Mutating a nanobody against a Corynebacterium PIN family toxin

The target was the PIN family toxin component of a toxin-antitoxin system from Corynebacterium, possibly just one domain of it.

Target sequence: MMYLLDANILMSAADSHYPIEVVPGFWREVLELLDSNQARIHRSVYDELVQYRQKWLYGWVKDNIHHAHILDLDKEQLIKLALVTEWVQHERQPPYRQENLSKFLSGADPQIIAAAMSIEAVIVTYEKGTSNPKSRKVKIPDVASHFGVSCMSPIDMFMKCKRVL

Starting nanobody, numbered sequentially along the chain: QVQLVESGGGLVQAGGSLRLSCAASGFTGSIRVAWWYRQAPGKEREWVAAILWGNGSTWYADSVKGRFTISRDNAKNTVYLQMNSLKPEDTAVYYCNVVIREPGGEDTDYWGQGTQVTVSA

Computed backbone of the complex, before any changes:
């Protein structure tokens, strides 16, 4: 099973959930999954991480994330991305609120979903879907579910991989 | 029959600019994604820029970021590549590639015949 890591699991881990001083095991185990090719970071996520202003995370990414860990954009992913963006903009009912849609489309989220469709991966994110099918908010798990892509939390990923932090 | 016609190539001095066009016709469906690729002599074809037709989002290879701009005209089914600050290493045959969904069909990609761009020192 291949895992694609959303930017928010690293950003939120660095900012609050798993600071290196308290839970260094989180960062070790993420690297071990990347090194063993069980997880990948999409290029769009990498680009968000290196633009993120948290100095420690920027340094950690530069020191530890290598070419082999990164899933680069390809033709199949762009075809899938066309499906995702068409559906969220024009086909989903009820329509998403424009401001929520604009935020979703400007970031890595649709590219991660398209990549997960292309390589049959599970998206790893803290983002929670909604139980309301009429929600006007764009959530990764809801959009991914429409395209047959599973999402899970980092803890669920570690449990599935039998990893201890 | 789906046809892609590239134009706008030619000879230009380093530092100059060119604008490539690729007009798609002969289909009733919709364009999903368009690319520009290039192939230099003795090298493999490489992607240069991509545009998502529906919302206009764009991506570029690192070697052309900041110098090239991909765009499209929905009404004309035409994709463009504006190439500024051209360098001799940009010399290549440039190809457009367009993914089209026909009614009731699957996505199919089509390639143009290519247009030569030559950048002299």
């Amino acid at each position: 099973m291949m895992y694609l890591l959303d930017a928010n699991i690293l950003m939120s881990a660095a900012d609050s959930h798993y600071p290196i001083e308290v839970v260094p095991g989180f960062w070790r185990e993420v690297l071990e999954l990347l090194d063993s090719n069980q997880a990948r970071i999409h290029r769009s996520v990498y680009d968000e991480l290196v633009q993120y202003r948290q100095k420690w995370l920027y340094g950690w990414v530069k020191d530890n994330i290598h070419h082999a860990h990164i899933l680069d954009l390809d033709k199949e992913q762009l075809i899938k991305l066309a499906l995702v963006t068409e559906w969220v903009q024009h086909e989903r009912q009820p329509p998403y609120r424009q401001e929520n849609l604009s935020k979703f489309l400007s970031g890595a989220d649709p590219q991660i979903i398209a990549a997960a469709m292309s390589i049959e991966a599970v998206i790893v994110t803290y983002e929670k879907g909604t139980s309301n099918p009429k929600s006007r908010k764009v959530k990764i798990p809801d959009v991914a579910s429409h395209f047959g892509v599973s999402c899970m939390s980092p803890i669920d990923m570690f449990m599935k991989c039998k990893r201890v932090l | 029959q789906v046809q892609l016609v590239e134009s706008g190539g030619g000879l230009v001095q380093a530092g100059g600019s060119l604008r490539l066009s690729c007009a798609a016709s002969g289909f009733t469906g919709s364009i999903r994604v368009a690319w520009w690729y290039r192939q230099a002599p003795g090298k493999e074809r490489e992607w240069v820029a991509a545009i998502l037709w529906g919302n206009g989002s764009t991506w570029y290879a690192d070697s052309v970021k900041g110098r090239f701009t991909i765009s499209r005209d929905n009404a004309k089914n035409t994709v463009y590549l504006q190439m500024n600050s051209l360098k001799p290493e940009d010399t290549a045959v440039y190809y457009c590639n367009v993914v089209i969904r026909e009614p009731g069909g699957e996505d199919t990609d089509y390639w143009g015949q290519g247009t030569q761009v030559t950048v002299s020192a």

Everything said here about structures and binding was computed, not measured.

Step 1 changed the binder's W to E at position 35, N to Q at 55 and D to Y at 109, and predicted binding went down sharply. No reliable complex emerged. In the starting design, W35 (CDR1) had rested against target K75 and L78, D109 (CDR3) had formed a salt bridge with K75, and N55 (CDR2) had no stable partner. Losing both a hydrophobic surface and an ion pair was plausibly too much.

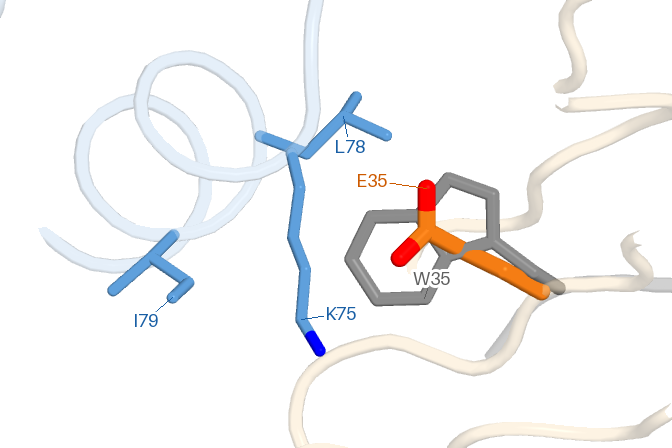
W to E at binder position 35 near target K75, L78 and I79, with the old side chain gray, the new one orange and target residues blue. In every panel, a dashed line is a polar contact in that particular model; the description keeps to bonds found in a majority of the models.

In step 2, after L to Y at position 52, G to K at 54 and D to E at 109, predicted affinity was greatly reduced, with no dependable docking. Binder L52 (CDR2) had sat against target L81 and A82, where a tyrosine may have been too bulky. G54 had made no lasting contact, and the three effects could not be separated.

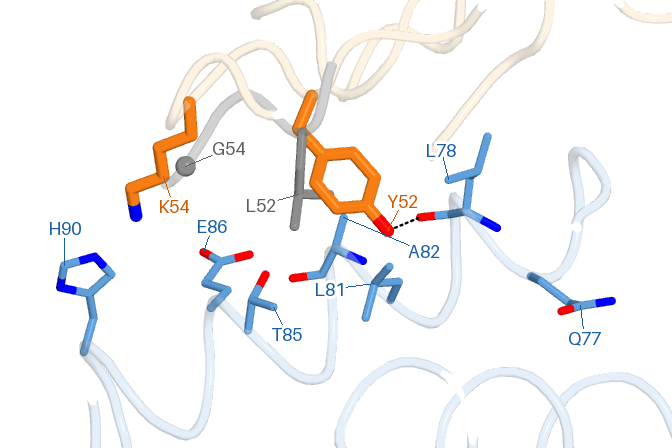
L to Y at 52 and G to K at 54, with target L78, L81, A82 and T85.

Step 3 evaluated S to Y at position 57, W to L at 59 and N to W at 97. This binder was predicted to bind far more strongly and became the parent, meaning the design that later mutations were made on. Binder S57 (CDR2) had been idle, whereas Y57 lay against target L81, T85 and L105 and hydrogen bonded to the L105 backbone. The smaller L59 kept target L73 and L81, trading L78 for Q111. W97 (CDR3) gave up the asparagine's hydrogen bond to target K75 and found no regular partner.

The binder also shifted: its W47 met target L73, A50 met L78 and N55 hydrogen bonded to T85, while R32 left A82. The tyrosine looked like the main gain, though this step did not isolate it.

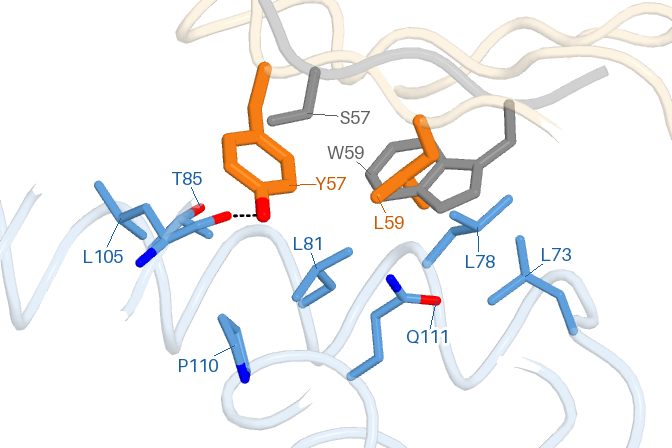
W to L at 59 and S to Y at 57, with target L73, L81, T85, L105 and Q111.

When W to L at position 35 was applied in step 4, predicted binding stayed about flat, and the parent was kept. The leucine lost target K75 and only grazed L78, and binder A50 also lost L78. Binder W97 picked up both target residues, so one tryptophan seemed to cover for the other.

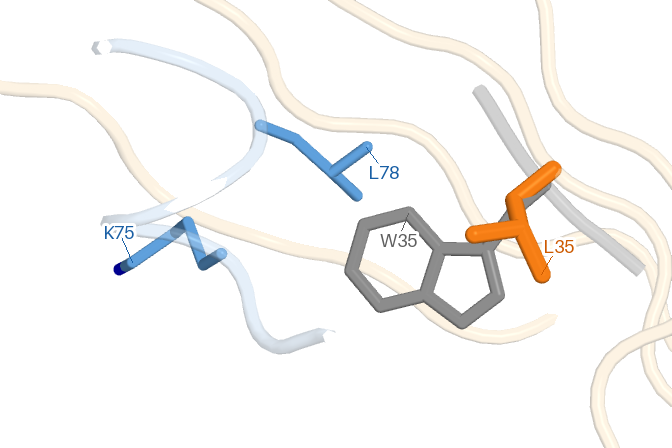
W to L at 35, with target K75 and L78.

Predicted affinity after step 5, R to Q at position 32, was improved, and this became the parent. Neither side chain at this CDR1 position held a consistent contact with the target, so the contacts did not explain the gain.

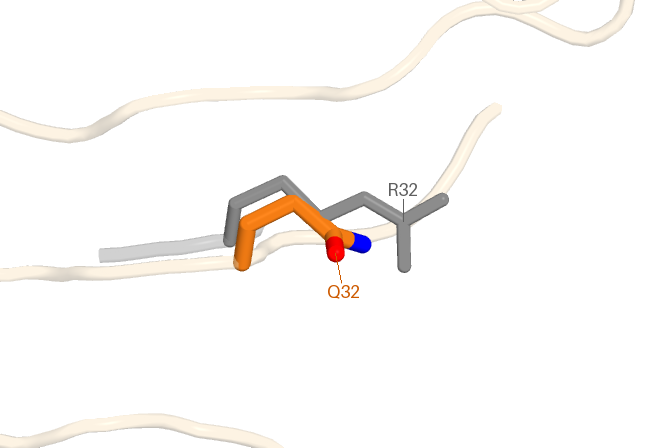
R to Q at 32, with no target residue near enough to draw.

Step 6 tested V to T at position 33, Y to V at 57 and D to R at 109. The variant was predicted to bind far more weakly and could not be placed with confidence. It put a polar group where binder V33 had touched target L78, removed the ring and hydroxyl at 57, and swapped the acidic partner of target K75 for a like charge. Any of these could have hurt.

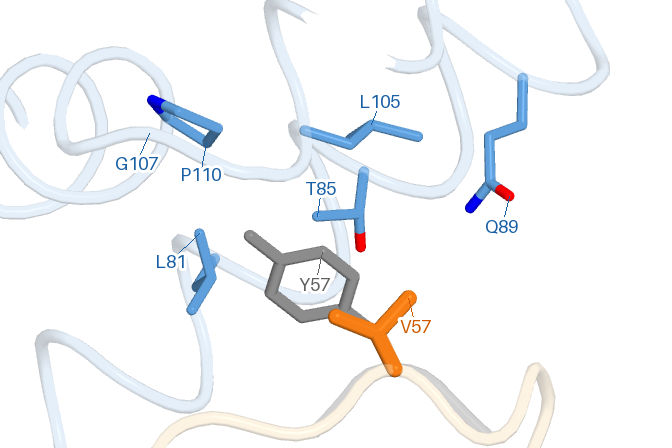
Y to V at 57, overlaid on the earlier design's pose, with target L81, T85 and L105.

With D to E at position 109 applied alone in step 7, predicted binding went down. Binder D109 had nestled against target K75 in a salt bridge, while the glutamate merely brushed it. The charge was unchanged, so the extra methylene probably put the carboxylate in the wrong place.

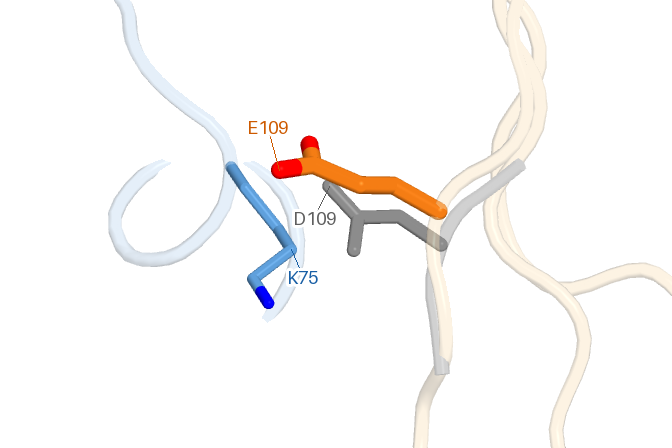
D to E at 109, with target K75.

In step 8, after A to W at position 50 and V to Q at 99, predicted affinity was much reduced, and no trustworthy complex formed. Binder A50 (CDR2) had been close against target L78, likely leaving no room for an indole. V99 (CDR3) had offered target K75 a nonpolar surface that glutamine may not have matched.

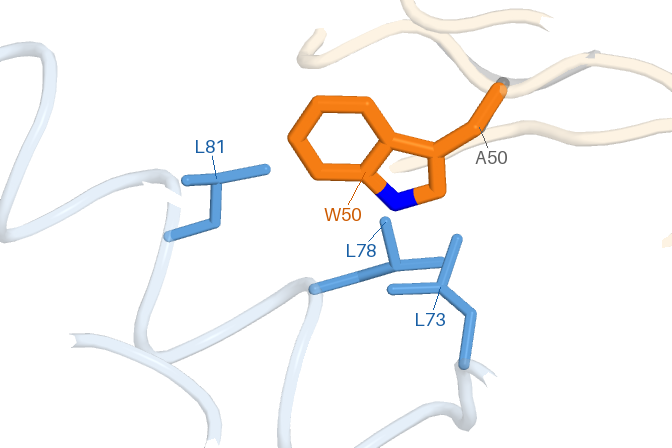
A to W at 50, overlaid on the earlier design's pose, with target L73, L78 and L81.

Step 9 evaluated A to I at position 50 and L to Q at 52, and this binder was expected to bind far more weakly than the parent. I50 still reached target L78. Q52 kept target A82 and gained a hydrogen bond to T85, but lost L81, as did binder Y57 and L59. The new polar bond apparently could not pay for uncovering that leucine.

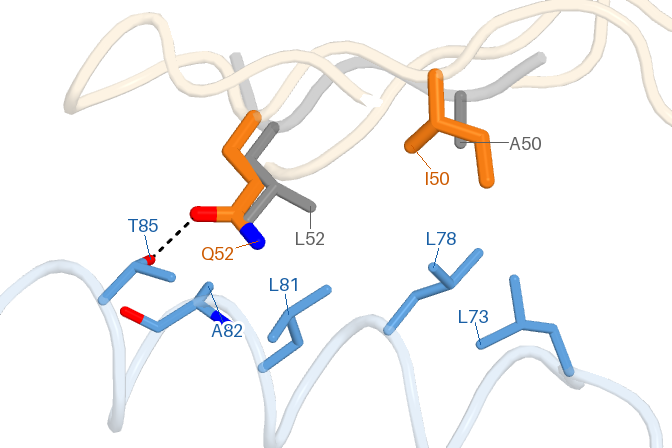
L to Q at 52 and A to I at 50, with target L78, L81, A82 and T85.

When step 10 applied N to A at position 55, L to M at 59 and D to T at 107, predicted binding fell steeply. A55 could not hydrogen bond to target T85 and only skimmed Q89. M59 traded target Q111 for L78, and T107 (CDR3) kept a faint touch on I79 but none on K75. The binder moved, and although its L52 gained T85, Y57 lost L81, T85 and the backbone bond to L105. Dislodging the tyrosine may have been the main cost.

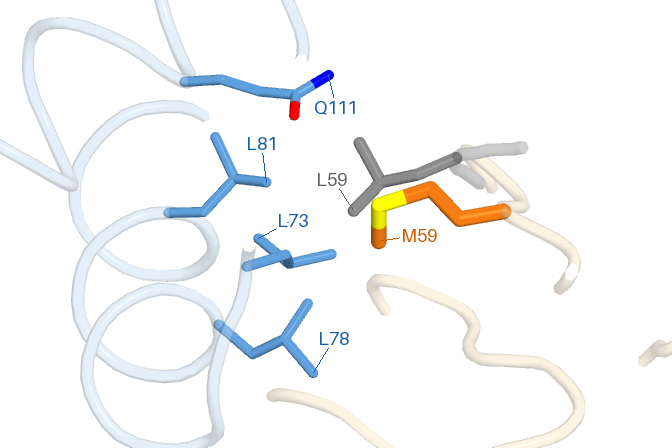
L to M at 59, with target L73, L78, L81 and Q111.

Predicted affinity after step 11, V to R at position 33, L to M at 52 and N to R at 55, was greatly reduced, with no credible binding mode. Long, charged arginines replaced the binder's nonpolar contact with target L78 and its hydrogen bond to T85, and probably suited neither spot. The methionine's own effect stayed unknown.

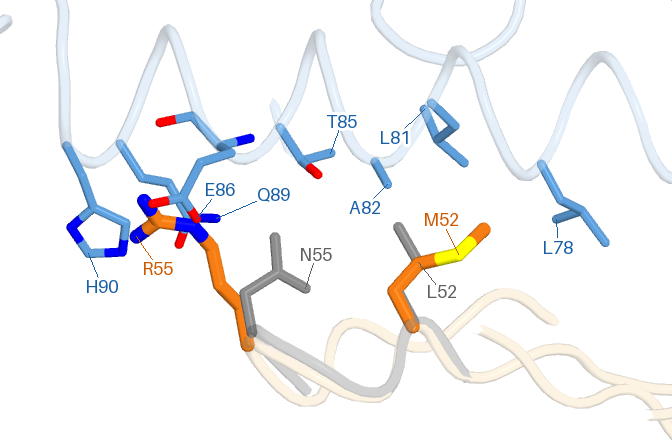
L to M at 52 and N to R at 55, overlaid on the earlier design's pose, with target L81, A82, T85 and E86.

Step 12 tried Y to H at position 57 and L to I at 59, giving a binder predicted to bind far more weakly. The shorter H57 still touched target L105 but lost L81, T85 and the backbone hydrogen bond. I59 held target L81 without Q111. Binder L52 picked up T85, seemingly too little to compensate.

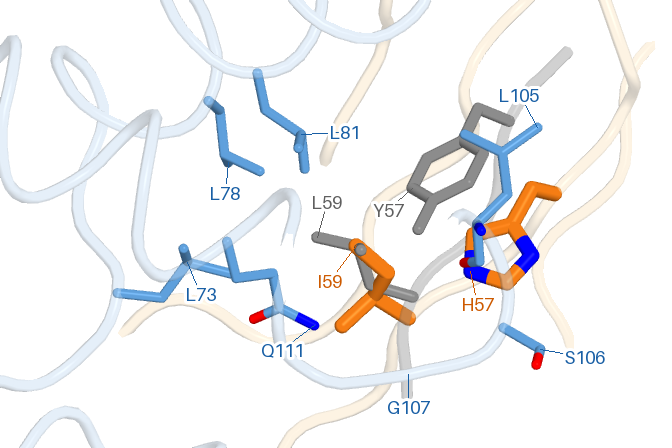
Y to H at 57 and L to I at 59, with target L81, L105 and Q111.

With only Y to G at position 57 applied in step 13, predicted binding dropped heavily, and no convincing complex remained. This isolated the tyrosine. Glycine could neither cover target L81, T85 and L105 nor reach the L105 backbone, and it may also have loosened CDR2.

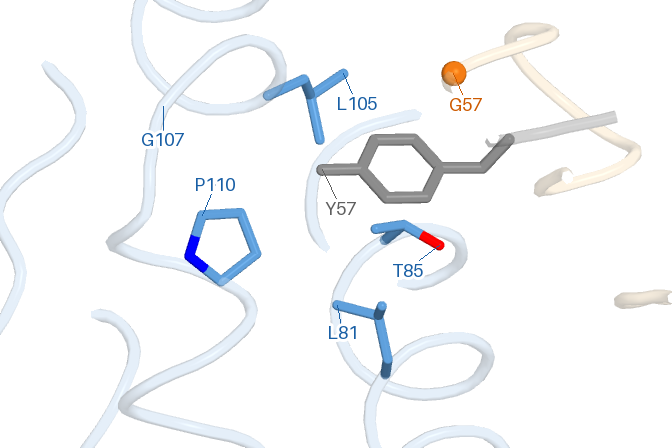
Y to G at 57, with target L81, T85 and L105.

In step 14, after L to N at position 52, N to S at 55 and Y to F at 57, predicted affinity was sharply reduced. F57 kept the ring's contacts but, lacking a hydroxyl, lost the bond to the target L105 backbone. N52 hydrogen bonded to target T85 but left L81, as did binder L59, echoing step 9. S55 made only glancing contact with target T85, E86 and Q89. Ring packing alone seemed unable to hold this region together.

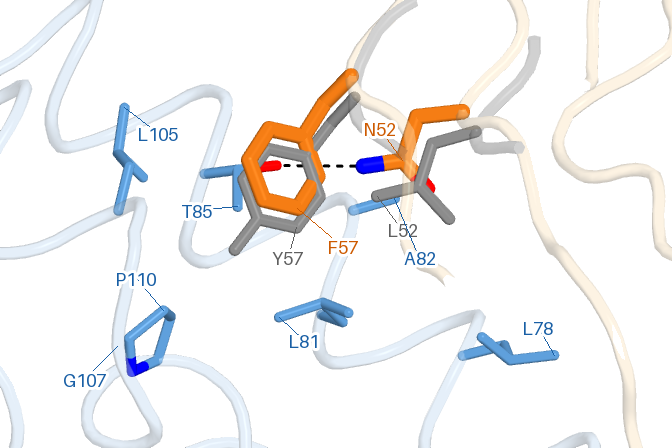
Y to F at 57 and L to N at 52, with target L81, A82, T85 and L105.

Step 15 evaluated W to L at position 35 with A to P at 50. This binder was predicted to bind more strongly and became the parent. L35 only grazed target L78, while P50 stayed against it and binder W97 joined in. Binder W47 gained a hydrogen bond to target D72, and the D107 backbone gained one to K75. Leucine at 35 had been neutral on an earlier parent, which pointed to the compact, rigid proline or to the pairing.

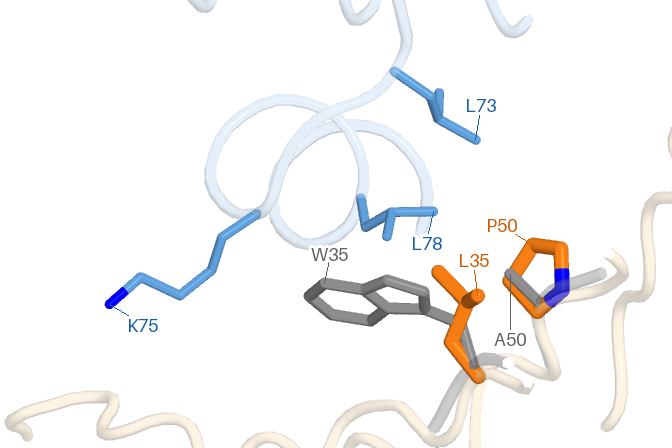
W to L at 35 and A to P at 50, with target L73, K75 and L78.

When D to Q at position 107 was applied in step 16, predicted binding went down a long way. Binder D107 had leaned on target I79 and bonded to K75 through its backbone. Q107 lost that bond and hardly reached I79, and binder D109 lost its packing against K75. The short acidic side chain may have held CDR3 in place by the lysine.

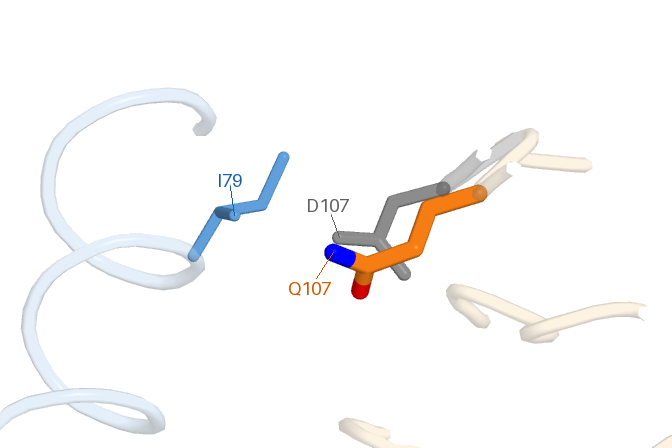
D to Q at 107, with the old binder overlaid on the new pose and target I79 shown.

Predicted affinity after step 17, L to I at position 52, was essentially unchanged, so the parent stayed. The isoleucine kept target A82 but lost L81. That contact therefore seemed dispensable by itself, suggesting that steps 9 and 14 had suffered from polarity at 52 or from the accompanying changes.

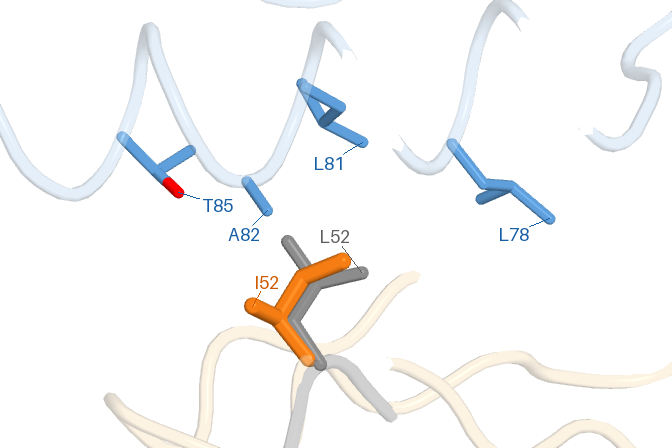
L to I at 52, with target L78, L81, A82 and T85.

The best design overall came from step 15, with a confidently modelled interface and far stronger predicted binding than the start. It carried Q32, L35, P50, Y57, L59 and W97.

Final sequence: QVQLVESGGGLVQAGGSLRLSCAASGFTGSIQVALWYRQAPGKEREWVAPILWGNGYTLYADSVKGRFTISRDNAKNTVYLQMNSLKPEDTAVYYCWVVIREPGGEDTDYWGQGTQVTVSA

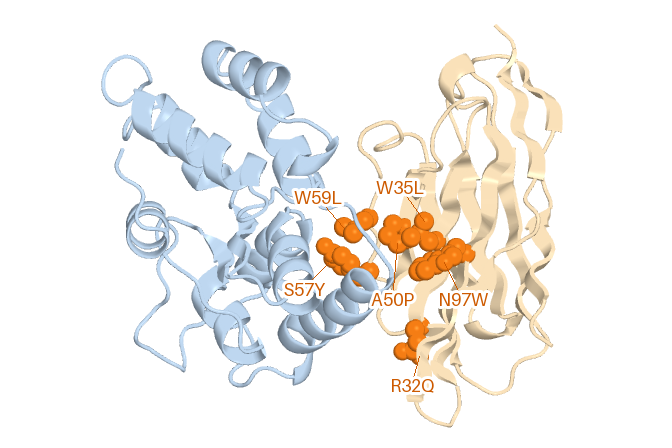
The whole final complex, with the target pale blue, the binder pale orange and side chains that differ from the start as orange spheres.

Overall, the predictions favored nonpolar cover for the target's helical face around L78, L81 and A82, with polar anchors on either side. One anchor was binder Y57, with its ring against target L81, T85 and L105 and a hydrogen bond to the L105 backbone, helped by binder N55 bonding to T85. The other was target K75, served by aspartates at binder 107 and 109 and flanked by W97 and V99. Between them, the favored binder residues were valine at 33, a compact residue such as proline at 50, leucine or isoleucine at 52 and leucine at 59, with framework W47 meeting target D72 and L73.

The predictions argued against removing the side chain at 57, or replacing the aspartates with glutamine at 107 or even glutamate at 109. Bulk at 50, polar residues at 33 or 52 and other replacements at 55 or 57 also looked best avoided, although those were only tested alongside other mutations.